# Nanobody substitutions at an interface with the bacterial ATP synthase epsilon chain

The starting design is a nanobody that sets CDR2 against strands of the bacterial ATP synthase epsilon chain, while CDR3 reaches across strands and loops to a helix. No binding experiments support this comparison: the structures and outcomes are all predictions.

Target sequence: MADTILLEIVTPLRKLLSKEVDEVTAPGRDGDFGVLAGHTPFLTTLRPGEIVYKKGSETAVLAVSGGYAEVLPDKTTILVDAAETEAEINTEAARAELQKAENALKALSQDDPAYAQAIDKIEYAQAKLRVKERKA

Starting nanobody: EVQLVESGGGLVQPGGSLTLSCAASGSIAGFNNVAWYRQAPGKKRELVAGIVLDEMTFYMDSVKGRFTISRDNAKNSVYLQMNSLRAEDTAVYYCAAKRSFNEYVPFDYWGQGTLVTVSS

Backbone model:
Amino acid sequence: MADTILLEIVTPLRKLLSKEVDEVTAPGRDGDFGVLAGHTPFLTTLRPGEIVYKKGSETAVLAVSGGYAEVLPDKTTILVDAAETEAEINTEAARAELQKAENALKALSQDDPAYAQAIDKIEYAQAKLRVKERKA
Amino acid sequence: EVQLVESGGGLVQPGGSLTLSCAASGSIAGFNNVAWYRQAPGKKRELVAGIVLDEMTFYMDSVKGRFTISRDNAKNSVYLQMNSLRAEDTAVYYCAAKRSFNEYVPFDYWGQGTLVTVSS
């Protein structure tokens, strides 16, 4: 019986990650959730945030955009538009993205559909900055 | 570079059924999110049903159990089976597609719409 799950992180363009891991934590809409091997199947939406996975003594973190997670007993698929590791994140670019999204938000009422889009972009940029600030 | 064309709308009595079709001029296999929207007179366009990766379906509460979304990538088509139709389902129905997984990213491609009228 495998004690691992296959973690896949997929964007519209390509599969970014495919790795057997011991556990995954993901940023669900209602809060972070964790997955171990044998978890009951479910499908949920993700907010922008951090994916954390562990394999043995290794812990790794990625920032992800909003999307979906499909959880199966042996496999977790993260379906997002973007994902970046600590090494891939450019702090200056992430700060510029945050500022741009915050400026866009100032011009929008909460009734505007673009308001939620701006919040989503802010959350992703913040997740990237948090990942960069983490001690690996 | 993909054009979407809806068909199958028309006049139907309450309790009746219709199947809407959405034909794409090119391949839809690369569109990870396809959906049907509707807009009734004087109301905002609203999501009716969506399908992600040919597997994960979502429905607005008022249509669950009555409507079924599907896609056929070989035929470059998206379908909406509408059963147990009610007067409140009267609207112009639009097919939409995007590559993004993010629910807040707007759909890239839209059809022109097909009118569904539910009236006795």
């Amino acid at each position: 019986m495998a004690d691992t799950i296959l973690l896949e992180i997929v964007t519209p363009l390509r599969k970014l990650l495919s790795k057997e891991v011991d556990e995954v934590t993901a940023p669900g809409r209602d809060g972070d959730f964790g997955v171990l091997a044998g978890h009951t199947p479910f499908l949920t939406t993700l907010r922008p945030g951090e994916i954390v996975y562990k394999k043995g003594s290794e812990t790794a973190v990625l920032a992800v955009s909003g999307g979906y997670a499909e959880v199966l007993p042996d496999k977790t698929t993260i379906l997002v538009d973007a994902a970046e590791t600590e090494a891939e994140i450019n702090t200056e670019a992430a700060r510029a993205e945050l500022q741009k999204a915050e400026n866009a938000l100032k011009a929008l009422s909460q009734d505007d559909p673009a308001y939620a889009q701006a919040i989503d972009k802010i959350e992703y940029a913040q997740a990237k900055l948090r990942v960069k600030e983490r001690k690996a | 570079e993909v054009q979407l064309v809806e068909s199958g709308g028309g006049l139907v009595q309450p309790g009746g059924s219709l199947t809407l079709s959405c034909a794409a001029s090119g391949s839809i296999a690369g569109f990870n999110n396809v959906a049907w929207y509707r807009q009734a007179p004087g109301k905002k366009r609203e999501l009716v049903a969506g399908i992600v990766l040919d597997e994960m379906t979502f429905y607005m509460d008022s249509v669950k159990g009555r409507f079924t979304i599907s896609r056929d990538n070989a035929k470059n088509s998206v379908y909406l089976q509408m059963n147990s139709l009610r007067a409140e389902d009267t609207a112009v129905y639009y097919c939409a597609a995007k590559r993004s997984f993010n629910e807040y990213v707007p759909f890239d491609y839209w059809g022109q719409g097909t009118l569904v009228t539910v009236s006795s």

Numbering is sequential along each chain, without an antibody scheme. Binder residues V52, L53 and M56 rest on target Y68, L79 and L43, respectively. In CDR3, F101 lies among target T11, P12, Y68, L79 and V80, while S100 and N102 hydrogen-bond to target D81 and D120. Binder Y104 and P106 meet the helix around target Q117. This design is the reference until a variant improves on it, and every substitution is in the binder.

## N32→A, M56→L and N102→H

N32 grazes target P12, M56 rests on target L43, and N102 contacts target G66 and hydrogen-bonds to D120. The variant is predicted to bind more weakly and is set aside. It has no reliable pose. Losing the asparagine's hydrogen bond could matter, but the three effects cannot be separated.

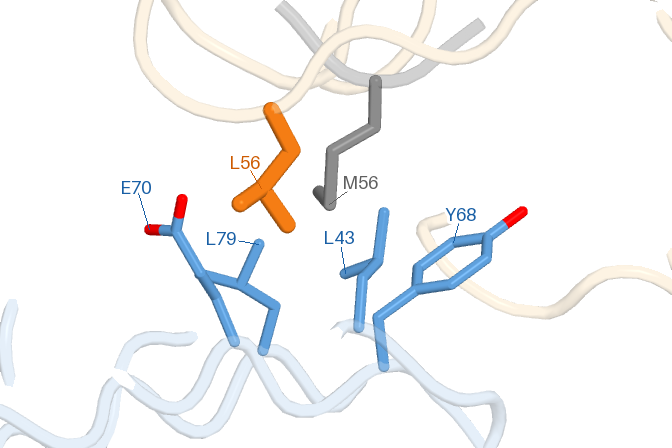
M56→L near target L43, Y68, E70 and L79, with the old side chain gray, the new one orange and target residues blue. Here and below, any dashes link polar atoms that lie close in one sampled model; the discussion ignores those that don't recur across predictions.

## V52→I

V52 sits against target Y68, and isoleucine extends it by one carbon. Predicted affinity is essentially unchanged, so valine stays. I52 still meets Y68. Binder M56 gains target E70 and L79, and binder E103 forms a salt bridge with target R29, but binder F101 leaves Y68. These shifts apparently bring no net benefit.

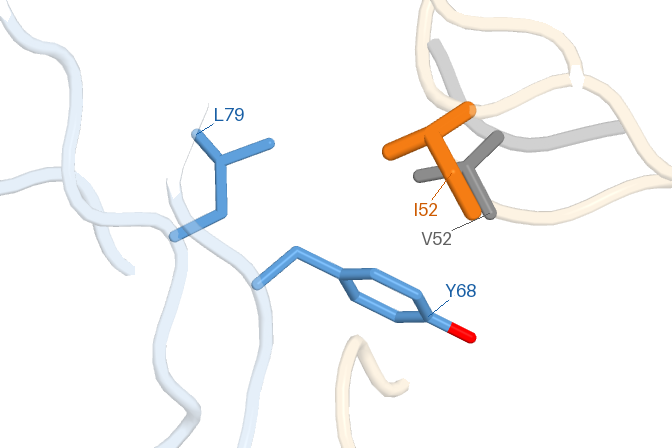
V52→I beside target Y68 and L79.

## S100→G, Y104→G and V105→Y

S100 hydrogen-bonds to target D81, which V105 only brushes, and Y104 lies on target A116, Q117 and D120. Predicted affinity is far lower, and the reference stands. No dependable pose emerges. Two glycines might loosen the loop and remove helix packing, or the new tyrosine might not fit.

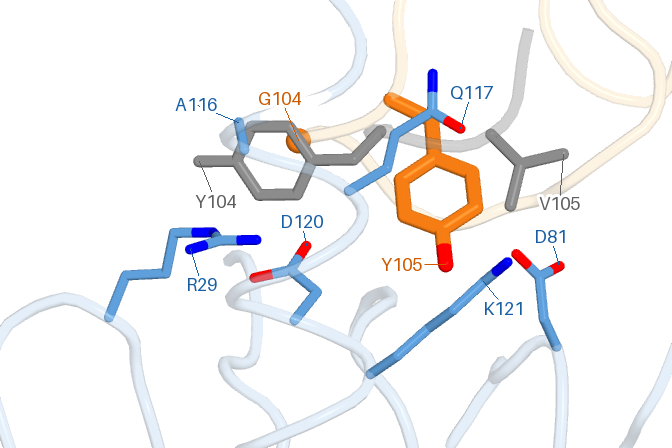
Y104→G and V105→Y near target D81, A116, Q117 and D120.

## L53→F, F101→V and E103→M

L53 touches target L79, F101 occupies the patch around target P12, L79 and V80, and E103 skims target R29, T45 and Y68. This is a much poorer predicted binder and is dropped. Its placement is uncertain. Valine may underfill the phenylalanine's site, though either accompanying substitution could contribute.

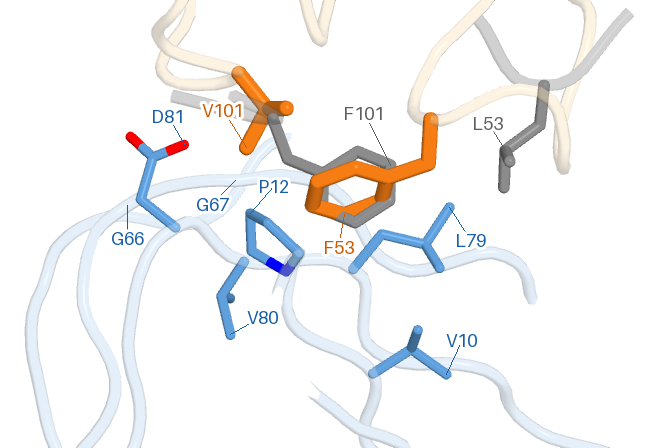
F101→V and L53→F near target V10, P12, L79 and V80.

## F101→D

F101 lays its ring on that largely nonpolar patch and hydrogen-bonds through its backbone to target D81. With aspartate, the nanobody is predicted to bind far more weakly, so phenylalanine stays. There is no trustworthy pose, but the loss belongs to one position. Aspartate probably sacrifices hydrophobic packing while bringing a negative charge close to D81.

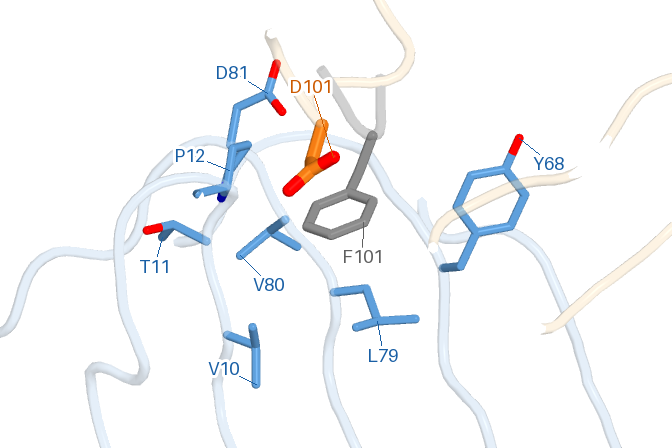
F101→D laid onto the reference pose, among target P12, L79, V80 and D81.

## N32→V, F101→I and N102→H

N32 lies at the edge of target P12, F101 covers the nonpolar patch, and N102 meets target G66 and D120. Predicted affinity is lower, and none of these is kept. The complex cannot be placed confidently. Isoleucine may be an imperfect substitute for a flat ring, but N102→H also appears in an earlier poorer variant, so the cause remains open.

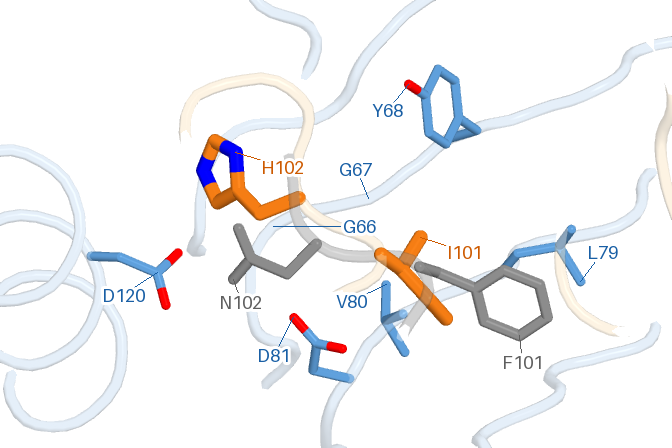
F101→I and N102→H near target G66, L79, V80, D81 and D120.

## E103→R

E103 makes only glancing contact with target R29, T45 and Y68, and arginine reverses its charge. The variant is predicted to bind about equally well, leaving the reference in place. R103 sits near the similarly positive R29 without an evident penalty, suggesting that charge matters little at this position.

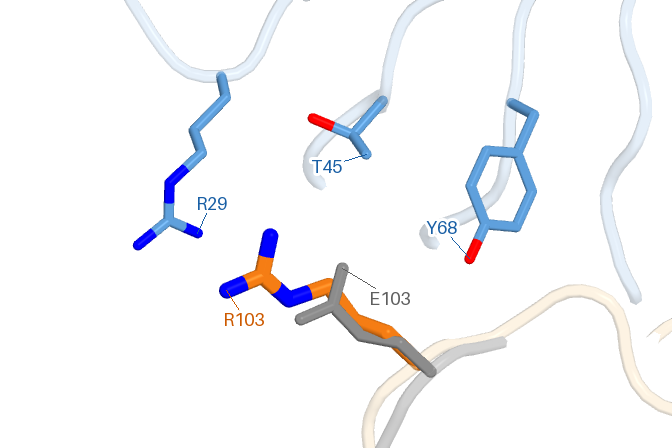
E103→R beside target R29, T45 and Y68.

## Y104→L

Y104 leans on target helix residues A116, Q117 and D120. Predicted affinity with leucine is comparable, and tyrosine is retained. L104 contacts target R29, A116 and D120, while binder M56, F101 and E103 shift their contacts as they do with V52→I. A sizeable aliphatic side chain seems able to stand in for the ring.

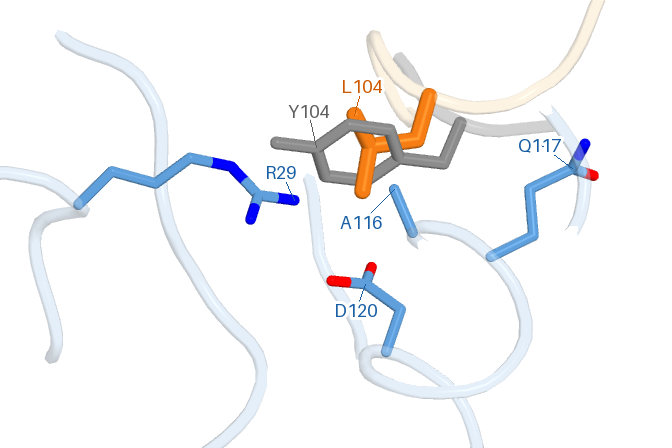
Y104→L with target R29, A116, Q117 and D120.

## E103→P

The glutamate that skims target R29, T45 and Y68 now becomes proline. This variant is predicted to bind more tightly and becomes the reference.

P103 nestles against target T45, G67 and Y68. Binder N33 gains a hydrogen bond to Y68, and binder M56 adds target E70 and L79, while binder F101 and Y104 lose their packing against Y68 and Q117, respectively. Since glutamate and arginine perform alike, the likely advantage is shape: proline's compact ring fits the surface and may hold the loop in a suitable conformation.

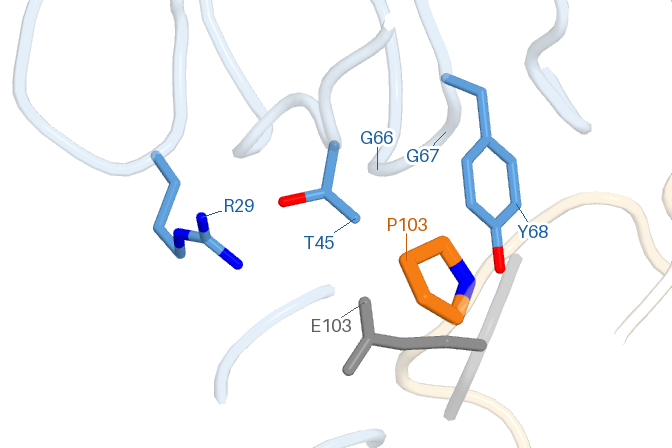
E103→P near target R29, T45, G67 and Y68.

## V52→I, D54→E and S100→G

V52 contacts target Y68, D54 has no consistent partner, and S100 hydrogen-bonds to target D81. The combination is a better predicted binder, and all three substitutions enter the reference.

I52 stays on Y68, E54 remains unengaged, and G100 only brushes target P12 and D81. Binder N102 now rests against D81 and forms a backbone hydrogen bond to it, while binder N33 loses its bond to Y68. Glycine may let the loop settle closer, but no substitution can claim the gain: V52→I alone is neutral in the starting design, and S100→G also occurs in a much poorer variant.

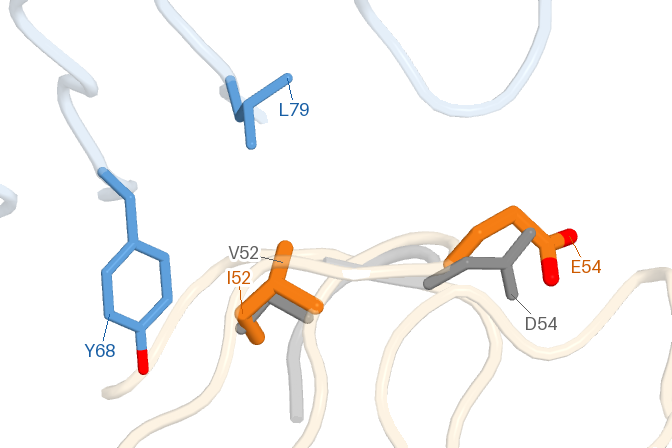
V52→I and D54→E with target Y68 and L79.

## I52→F, M56→H and P106→I

I52 touches target Y68, M56 spans target L43, E70 and L79, and P106 meets target P113 and Q117. The variant is predicted to bind much more weakly and is discarded. Without a reliable pose, crowding by phenylalanine, a poor fit for polar histidine and loss of proline's rigidity all remain possible causes.

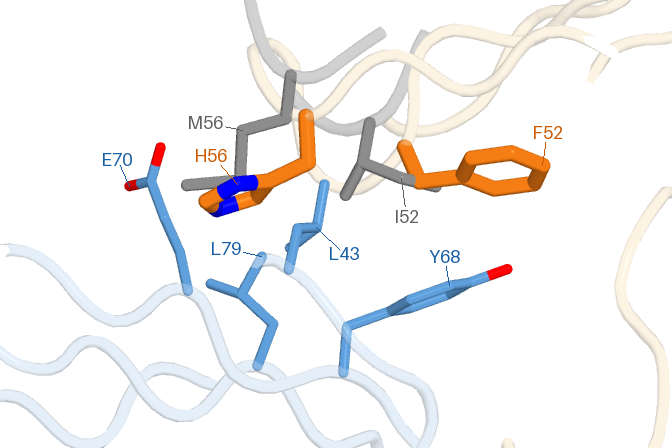
M56→H and I52→F laid onto the reference pose, near target L43, Y68, E70 and L79.

## Y104→D

In the current reference, Y104 contacts target R47, G66, A116 and D120, and its backbone hydrogen-bonds to that of Q117. Predicted affinity is lower with aspartate, so tyrosine remains.

D104 keeps A116 and forms a salt bridge with target R29, but sits near negatively charged D120. Binder F58 also loses target Y68, and binder F101 loses target V10. Given that leucine is tolerated earlier, reduced packing and charge repulsion probably outweigh the salt bridge.

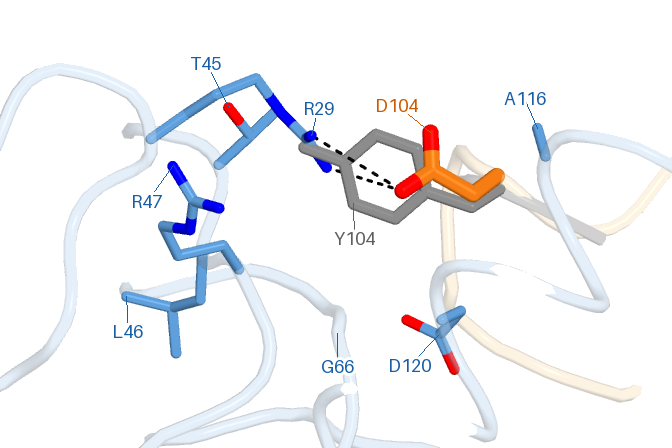
Y104→D among target R29, R47, G66, A116 and D120.

## R99→Y

R99 has only marginal contact with target P12. Tyrosine leaves predicted affinity about where it is and is not adopted. Y99 engages P12 just as lightly, so this position probably lies too far out for a ring to add useful packing.

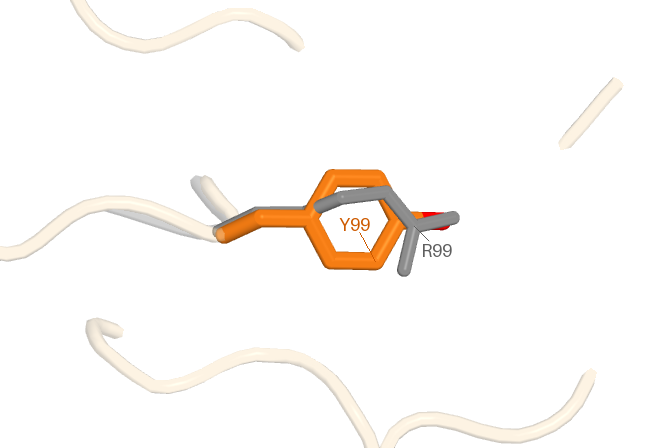
R99→Y, with no target residue close enough to be drawn.

## N32→M, M56→W and N102→K

N32 grazes target P12, and M56 lies across target L43, E70 and L79. N102 touches target G66 and hydrogen-bonds to D81 and D120. This is a far poorer predicted binder, so the reference holds. No convincing pose results. Lysine may be too long for the asparagine's site despite the nearby acids, or tryptophan too bulky for the strand surface, but neither is tested alone.

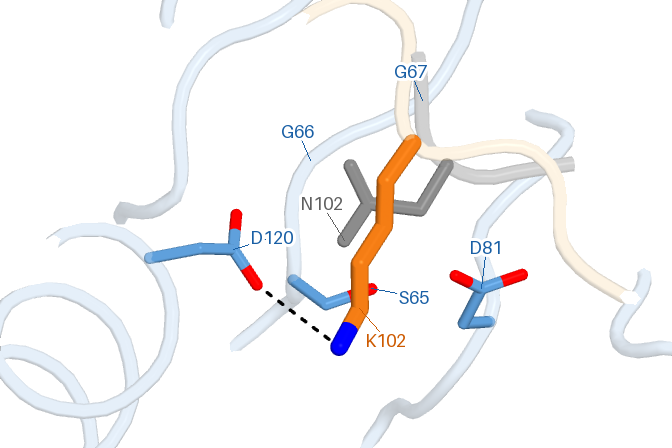
N102→K near target G66, D81 and D120.

## N33→I

N33 now only brushes target Y68. With isoleucine, predicted affinity is higher, and the variant becomes the reference. I33 presses against Y68 and binder I52 reaches target L43, while binder F58 and P106 lose target Y68 and Q117, respectively. A branched hydrocarbon likely suits the tyrosine ring better than an amide that no longer hydrogen-bonds to it.

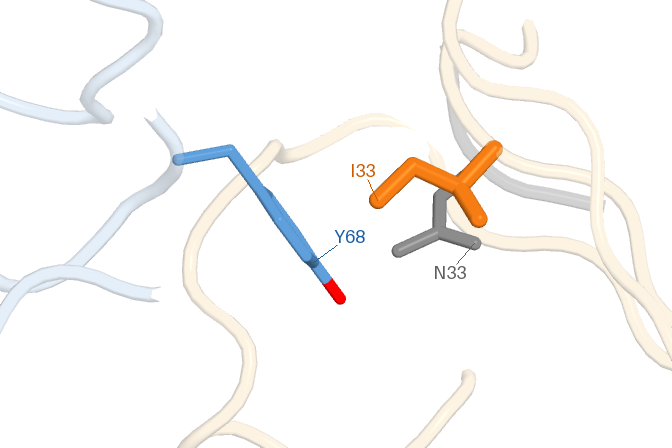
N33→I beside target Y68.

## The design carrying N33→I, V52→I, D54→E, S100→G and E103→P

This last reference is the best of the series. It has a confidently modelled interface and is predicted to bind far more tightly than the start.

Final nanobody: EVQLVESGGGLVQPGGSLTLSCAASGSIAGFNIVAWYRQAPGKKRELVAGIILEEMTFYMDSVKGRFTISRDNAKNSVYLQMNSLRAEDTAVYYCAAKRGFNPYVPFDYWGQGTLVTVSS

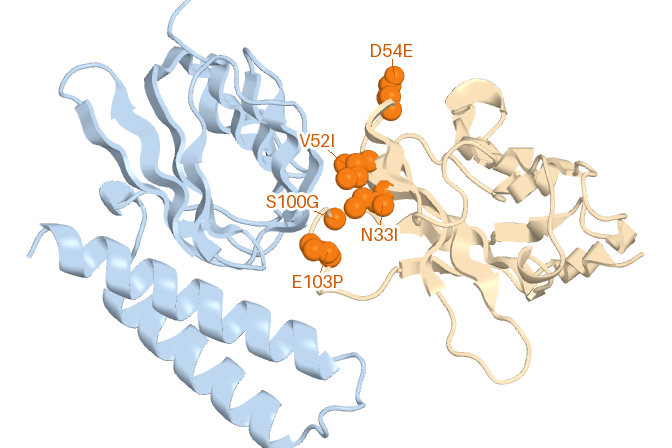
The final complex, with the target pale blue, the binder pale orange and side chains that differ from the start as orange spheres.

The predictions favor a hydrophobic anchor at binder position 101, where phenylalanine covers target V10, T11, P12, L79 and V80. Beside it, they favor asparagine at 102 for hydrogen bonds to target D81 and D120, and compact proline at 103 against target T45, G67 and Y68. Position 104 suits a substantial uncharged side chain, tyrosine or leucine, against the helix.

Over target L43, Y68 and L79, the preferred surface is moderately sized and nonpolar, supplied by binder I33, I52, L53 and M56. Of these, only I33 shows a gain in isolation.

The clearest thing to avoid is aspartate at 101 or 104. Larger aromatics in CDR2, smaller side chains at 101 and replacements for N102 also accompany lower predicted affinity, though only in combinations. Overall, the predictions favor close packing and well-placed hydrogen bonds over added charge pairs.